User: What surface does this nanobody cover on its target, a ketosteroid isomerase-like protein from Caulobacteraceae?

Target: MQHHHLAAVAVLAIAAPASAQTPAAQVSTSEARNVLDAFTAALQQREIRELARLFTPDAAILEGGRYEGPIGQYLDHHLGPELAAFDSFEIKNRKVDIQILGEVAWAREEYDYVIRAKGRQGVVERRGVSTAVLVRRAGAWRIAQLHLSSRAP

Starting binder: EVQLVESGGGLVQPGGSLRLSCAASGFSLSTGYSSWVRQAPGKGLEWIGRIYYDADTDYNPSLQSLVTISRDNSKNTLYLQMNSLRAEDTATYYCARGLSAFVNEDIYWGQGTTVTVSS

The two are predicted to dock like this:
């Protein structure tokens, strides 16, 4: 007749600080955020060439409940002509929430903006929101999908 | 300079049809979107519909069976076909140009063309 002894095994719980991140994770977050910041800057400067470079070649654009097609079509038929029609474009009170898992990032933005269009008196003021999916390919983060919408202030 | 000039208005009998034109300059109708809007005497603006750069259209549901929006990109001209006209369709008809979601409103307007439906 064998006797079994219940041995207590002490499990060492190693708790990492809730705010600690690896240097690689901090760099990846900063790199993905820089793409979104460059997009915002390019909009305000109305720089079309810089805009195209921030996206994957087939990036999907959605705007105000419409699928606008790939980034090239969006630049040619919507955003490019729109930016060319502005005297100024100012984005204010911008808030960015970004999450990363591996080589994919997703972001939510909220902002206000003010536009002065050529040949029109006054300004257009709106509250904007966006969601973006970014991917990292060949060492570079790029926007693969973007949805933009807005409403009156 | 963006300009929109409507034409084709006038007197028409009840039950008749009319096609309005809007000549656009300073931009291409193959970009953004363009709209038709009307204002009956003493009333507010009533949105009729819009056409996008890819020729997709949206209509006011109450008018959808009576109107068709089209364009000719080679003439940079927008059209509004109206059928089965009634006295209540008497209005000034405007074409308008909108930009993308950043502006999200019609910001360039023509001067309008008047349609009178009367016997």
């Amino acid at each position: 007749m064998q006797h079994h002894h219940l041995a207590a095994v002490a499990v060492l719980a190693i708790a990492a600080p809730a705010s600690a991140q690896t240097p690689a994770a901090q760099v990846s977050t900063s790199e993905a955020r820089n793409v979104l910041d460059a997009f915002t800057a390019a909009l305000q400067q109305r720089e079309i060439r810089e805009l195209a470079r921030l996206f994957t070649p087939d990036a999907a654009i959605l705007e105000g409940g419409r699928y606008e097609g790939p980034i090239g079509q969006y630049l040619d038929h919507h955003l490019g002509p729109e930016l060319a029609a502005f005297d100024s474009f100012e984005i204010k009170n911008r808030k960015v929430d970004i999450q990363i898992l591996g080589e994919v990032a997703w972001a939510r933005e909220e902002y206000d903006y003010v536009i002065r269009a050529k040949g029109r008196q006054g300004v257009v003021e709106r509250r904007g929101v966006s969601t973006a999916v970014l991917v990292r390919r060949a060492g570079a983060w790029r926007i693969a999908q973007l949805h933009l919408s807005s409403r009156a202030p | 300079e963006v300009q929109l000039v409507e034409s084709g208005g006038g007197l028409v009998q009840p039950g008749g049809s009319l096609r309005l034109s809007c000549a656009a300059s300073g931009f291409s109708l193959s970009t953004g979107y363009s709209s038709w809007v009307r204002q009956a005497p003493g009333k507010g603006l009533e949105w009729i519909g819009r056409i996008y750069y890819d020729a997709d259209t949206d209509y006011n549901p109450s008018l959808q069976s009576l109107v068709t929006i089209s364009r000719d990109n080679s003439k940079n001209t927008l059209y509004l076909q109206m059928n089965s006209l009634r006295a209540e369709d008497t209005a000034t008809y405007y074409c308008a140009r909108g930009l993308s979601a950043f502006v999200n409103e019609d910001i360039y307007w023509g001067q309008g063309t008047t349609v009178t439906v009367s016997s």

Reply: It covers a helical stretch around target H77, H78 and E82, neighbouring strands, and the K118 to R120 loop. Numbering runs sequentially along each chain. All structures and outcomes here are computed predictions, not measurements. Each variant builds on the template, the best design so far.

User: Binder T31, in CDR1, rests against target H77 and P81. Is binding lower or higher after T31A?

Reply: Neither; it is predicted to be essentially the same, and the template stays. Alanine keeps the P81 contact but leaves H77, as does the backbone hydrogen bond from binder S30. Those two contacts appear dispensable here.

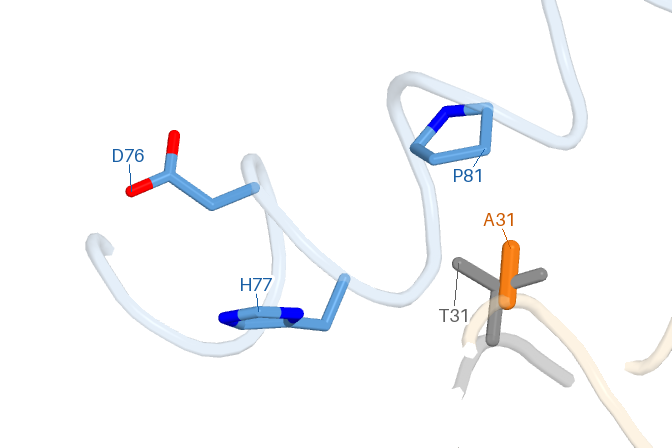
T31A near target D76, H77 and P81, with the old side chain gray, the new orange and target residues blue. These views use one predicted model apiece and draw its polar contacts as dashes; the text goes by what most predictions agree on, which may be fewer bonds.

User: Binder Y108, in CDR3, hydrogen-bonds to the backbone of target K118. True or false: Y108D binds less well than the template.

Reply: True, predicted binding is far weaker. No reliable pose emerges, so contacts cannot explain the loss, though aspartate may be too short to replace tyrosine's bond.

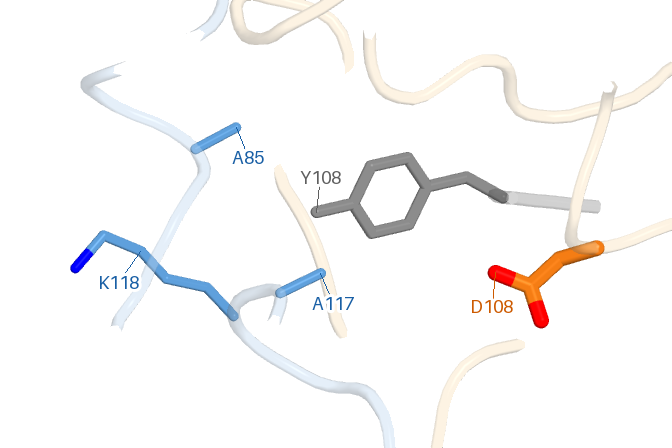
Y108D near target A85, A117 and K118.

User: The backbone of binder A101, in CDR3, hydrogen-bonds to target E63. Should I expect A101G to leave binding intact, or change it?

Reply: Expect a change for the better, and A101G joins the template. Glycine only brushes target E63, H78, E82, Y113 and S150, while binder V103 leaves target V124. These contacts don't explain the gain; perhaps the loop settles more easily without the methyl group.

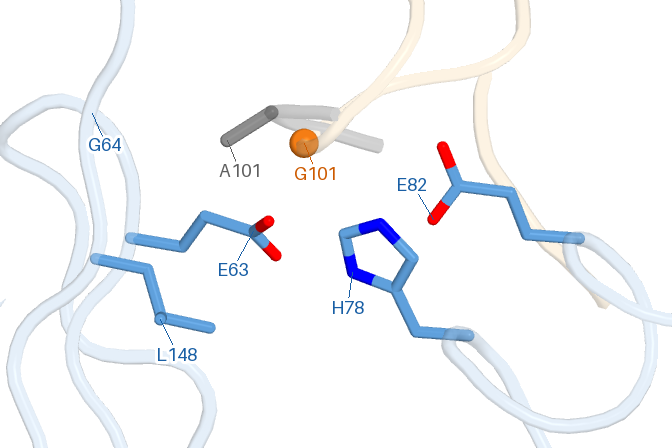
A101G near target E63, H78 and E82.

User: In CDR3, binder V103 touches target F86 and I115 and bonds through its backbone to E82; binder I107 lies against target R120. True or false: V103D+I107L costs some binding.

Reply: True, modelled binding falls. D103 keeps E82 and F86 and forms a salt bridge with R120, but loses I115; L107 still touches R120. A charge beside hydrophobic residues may cost more than the bridge repays, though neither edit is isolated.

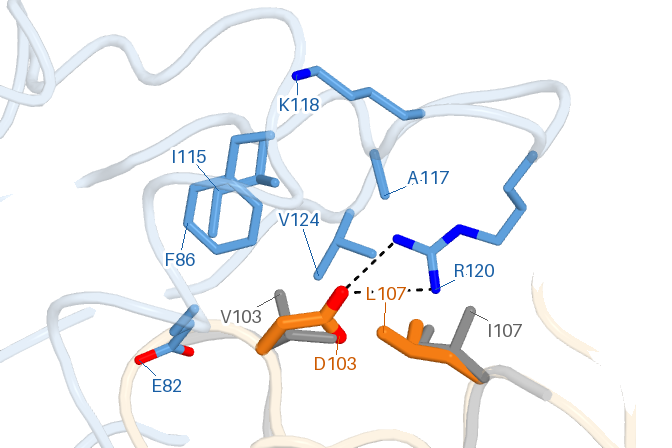
V103D+I107L near target E82, F86, I115 and R120.

User: Binder T31 touches target H77 and P81, and the backbone of binder S100, in CDR3, bonds to target H78. Tighter or looser after T31D+S100G?

Reply: Much tighter, by prediction, and both edits enter the template. D31 keeps its packing and adds a hydrogen bond to H77. G100 makes little contact, but binder G101 gains backbone bonds to target H78 and E82, and binder F102 reaches target L148. Glycine may let the loop seat better, although either edit could drive the gain.

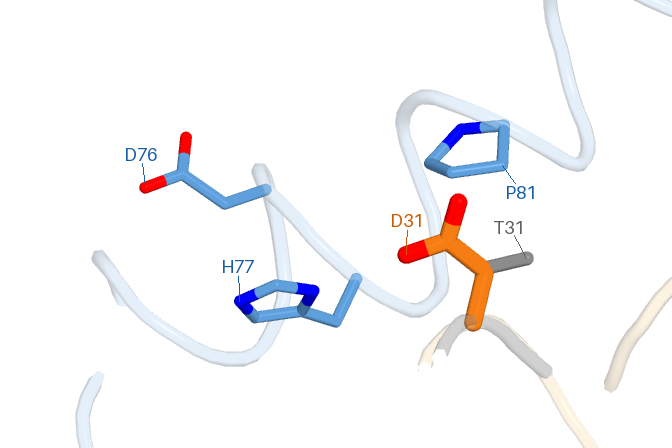
T31D near target D76, H77 and P81.

User: Binder G100 just grazes target H78 and E82. Could G100N cost some grip?

Reply: Yes, the predicted grip loosens. Asparagine leans on H78, but binder G101 loses both backbone bonds and F102 leaves target L148. A side chain here seems to disturb its neighbours' fit.

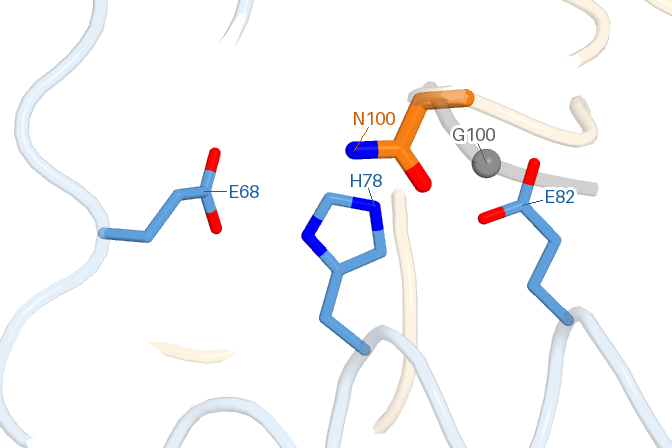
G100N near target E68, H78 and E82.

User: Binder G32, in CDR1, bonds backbone to backbone with target H77, and binder E105, in CDR3, forms a salt bridge with target R120. Is binding lower or higher after G32Y+E105F?

Reply: Far lower, as modelled. Y32 touches target P81 and bonds to its backbone, while binder positions 30 to 32 all lose H77. F105 trades the salt bridge for contact with target V124. Displacing CDR1 and removing the charge pair probably both hurt.

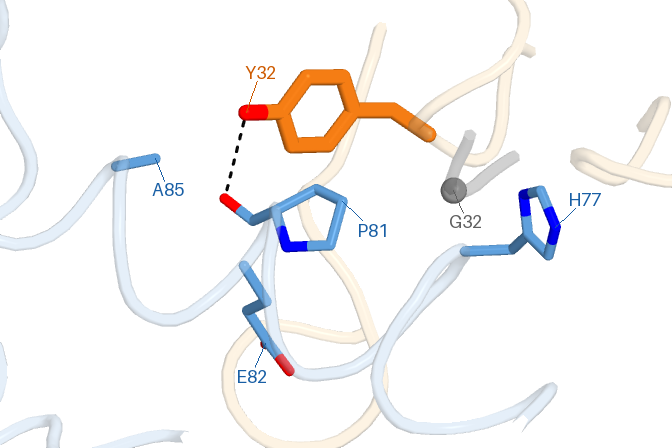
G32Y near target H77, P81, E82 and A85.

User: Binder Y52, in CDR2, lies against target R66, while binder G100 skims target H78 and E82. True or false: Y52W+G100N binds less well than the template.

Reply: True, it is predicted to bind far less well. W52 still meets R66 and N100 hydrogen-bonds to H78, but binder G101 again loses its bonds, and F102 its contact with target L148. The drop exceeds that of G100N alone, suggesting the larger ring adds a cost.

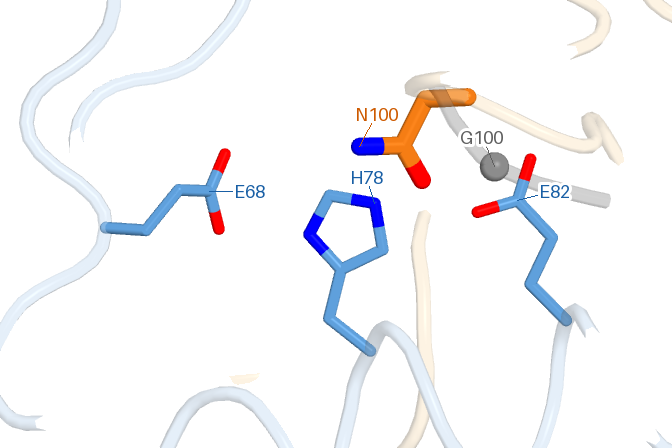
G100N, from the paired variant, near target E68, H78 and E82.

User: Binder G32 has its backbone bond to target H77, and G100 its faint contacts. Should I expect G32A+G100A to preserve binding, or change it?

Reply: Expect a large change for the worse. A32 loses the bond, and A100 adds no real contact. The same binder G101 and F102 contacts vanish. Even a methyl group seems too much at one or both positions, perhaps because glycine permits backbone angles that alanine resists.

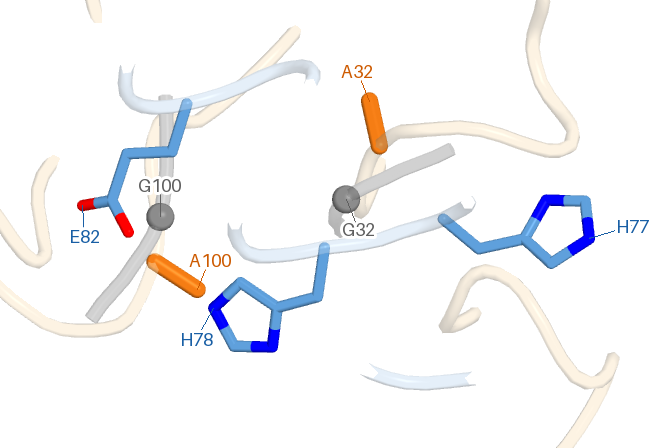
G32A+G100A near target H77, H78 and E82.

User: In CDR3, binder L99 touches target A85, and the G101 backbone bonds to target H78 and E82. True or false: L99N+G101R sacrifices some binding.

Reply: True, much of the predicted binding is lost. R101 keeps both bonds and reaches target E63 and G64, but N99 hardly engages. Binder F102 leaves target L148, and binder V103 loses its bond to target E82. Fitting arginine may distort the loop, and losing leucine may contribute.

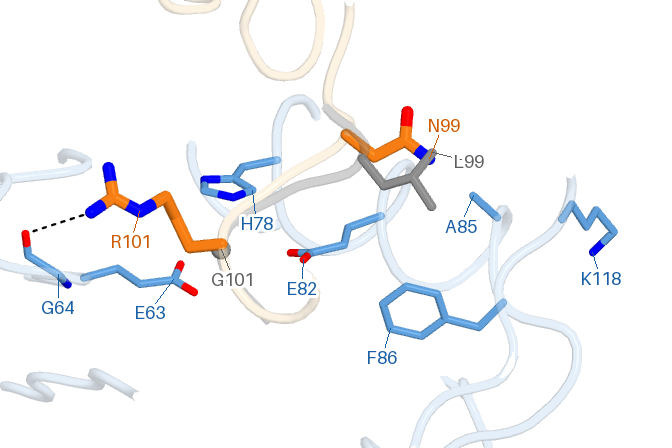
L99N+G101R near target E63, G64, H78, E82 and A85.

User: Binder Y108 bonds to the backbone of target K118 and, in this template, touches G119. Tighter or looser after Y108E?

Reply: Looser, in the prediction. Glutamate finds no lasting contact, and binder N104 and I107 lose target R126 and R120, respectively. With both acidic replacements faring poorly, tyrosine probably helps anchor this end of CDR3.

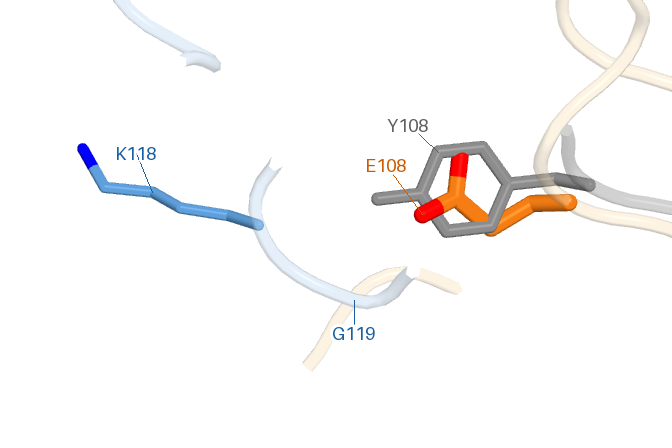
Y108E near target K118 and G119.

User: Binder Y52 rests on target R66, and binder I107 on target G119 and R120. Could Y52L+I107L weaken the grip?

Reply: Yes, the modelled grip loosens greatly. L52 still touches R66, while L107 exchanges its packing for a backbone bond to R120. Binder E105 loses its salt bridge, and Y108 leaves target G119. Shape seems to matter beyond hydrophobicity, though the blame cannot be divided.

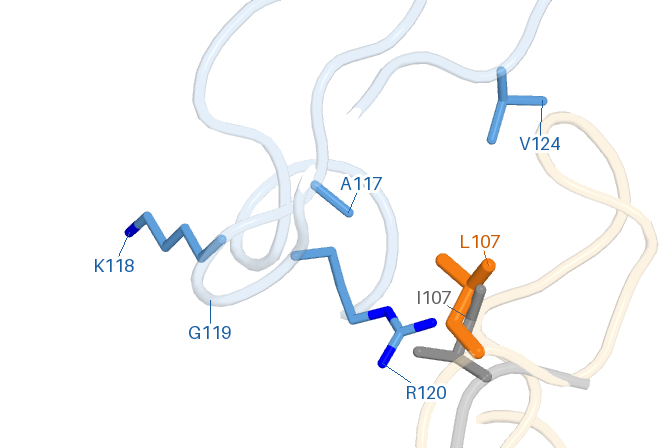
I107L near target K118, G119 and R120.

User: Binder G100 lightly touches target H78 and E82, and G101 bonds to both. Is binding lower or higher after G100K+G101N?

Reply: Predicted binding is far lower. K100 forms a salt bridge with target E63; N101 bonds to target Y74 and E82 but loses the H78 bond. Binder F102 again leaves target L148. New polar contacts apparently cannot replace the fit that the glycines allow.

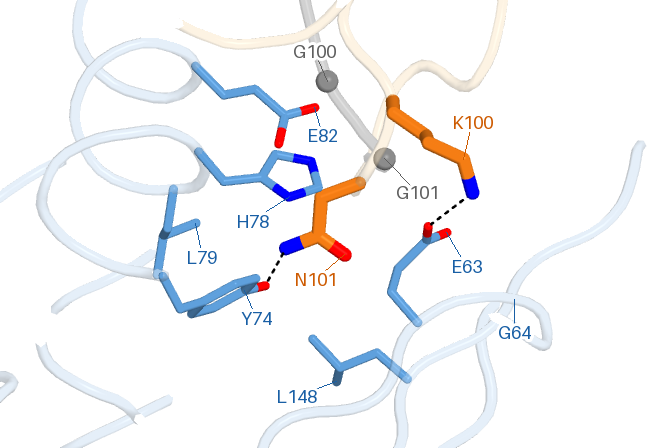
G100K+G101N near target E63, Y74, H78, E82 and L148.

User: In CDR2, binder Y52 touches target R66, and binder D56 forms a salt bridge with it. True or false: Y52R+D56S no longer binds as well as the template.

Reply: True, computed binding weakens. R52 brings positive charge beside R66, and S56 offers only a hydrogen bond. Binder D58 gains a salt bridge to R66 as D54 loses one. A poorer charge match is the likely cause.

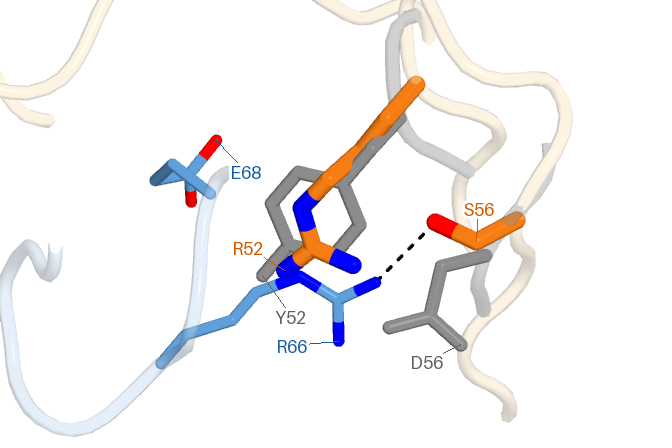
Y52R+D56S near target R66 and E68.

User: Binder G32 bonds to the backbone of target H77. Binder Y53, in CDR2, hydrogen-bonds to target E68 and nestles against Q73, H77 and H78. Should I expect G32S+Y53K to leave binding intact, or change it?

Reply: Expect it to become far worse. There is no dependable pose to read contacts from. Losing the aromatic ring, the glycine or both could be responsible.

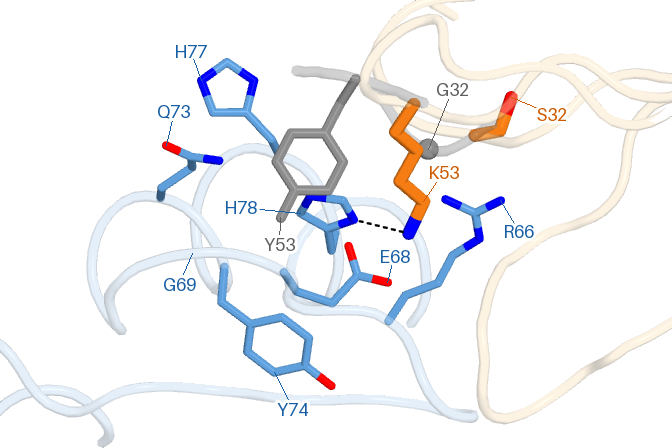
G32S+Y53K near target E68, Q73, H77 and H78.

User: Which design comes out best overall?

Reply: The one carrying T31D+S100G+A101G, with a confidently modelled interface and far better predicted binding than the start.

Final binder: EVQLVESGGGLVQPGGSLRLSCAASGFSLSDGYSSWVRQAPGKGLEWIGRIYYDADTDYNPSLQSLVTISRDNSKNTLYLQMNSLRAEDTATYYCARGLGGFVNEDIYWGQGTTVTVSS

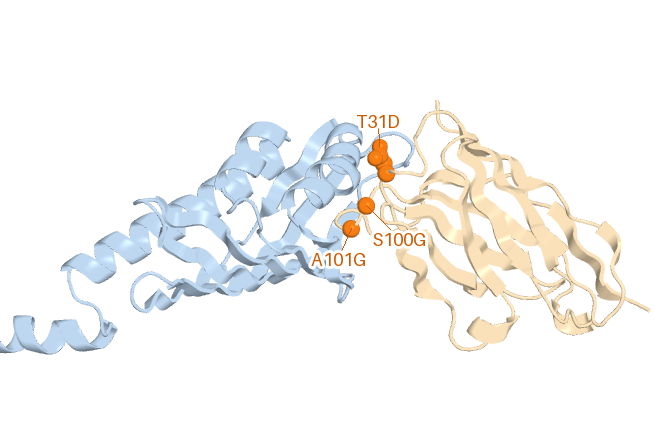
The final complex, with the target pale blue, the binder pale orange and the changed side chains as orange spheres.

User: What does this target want from a binder?

Reply: The predictions favor glycine at binder positions 100 and 101, apparently letting the CDR3 backbone bond to target H78 and E82. Binder F102, never varied, then sits among target L43, L79, F89, Y113 and L148. They also favor binder Y108 over an acidic residue beside the target's K118 loop.

Paired edits give less certain support to binder D31 and G32 at target H77, aromatic Y53 at target E68, and Y52 with acidic neighbours around target R66. The same goes for hydrophobic binder L99, V103 and I107, and acidic E105 facing target R120.

The predictions disfavor side chains at the binder's three interface glycines, positive charge beside target R66, and trading hydrophobic packing for polar groups, even when a new salt bridge forms.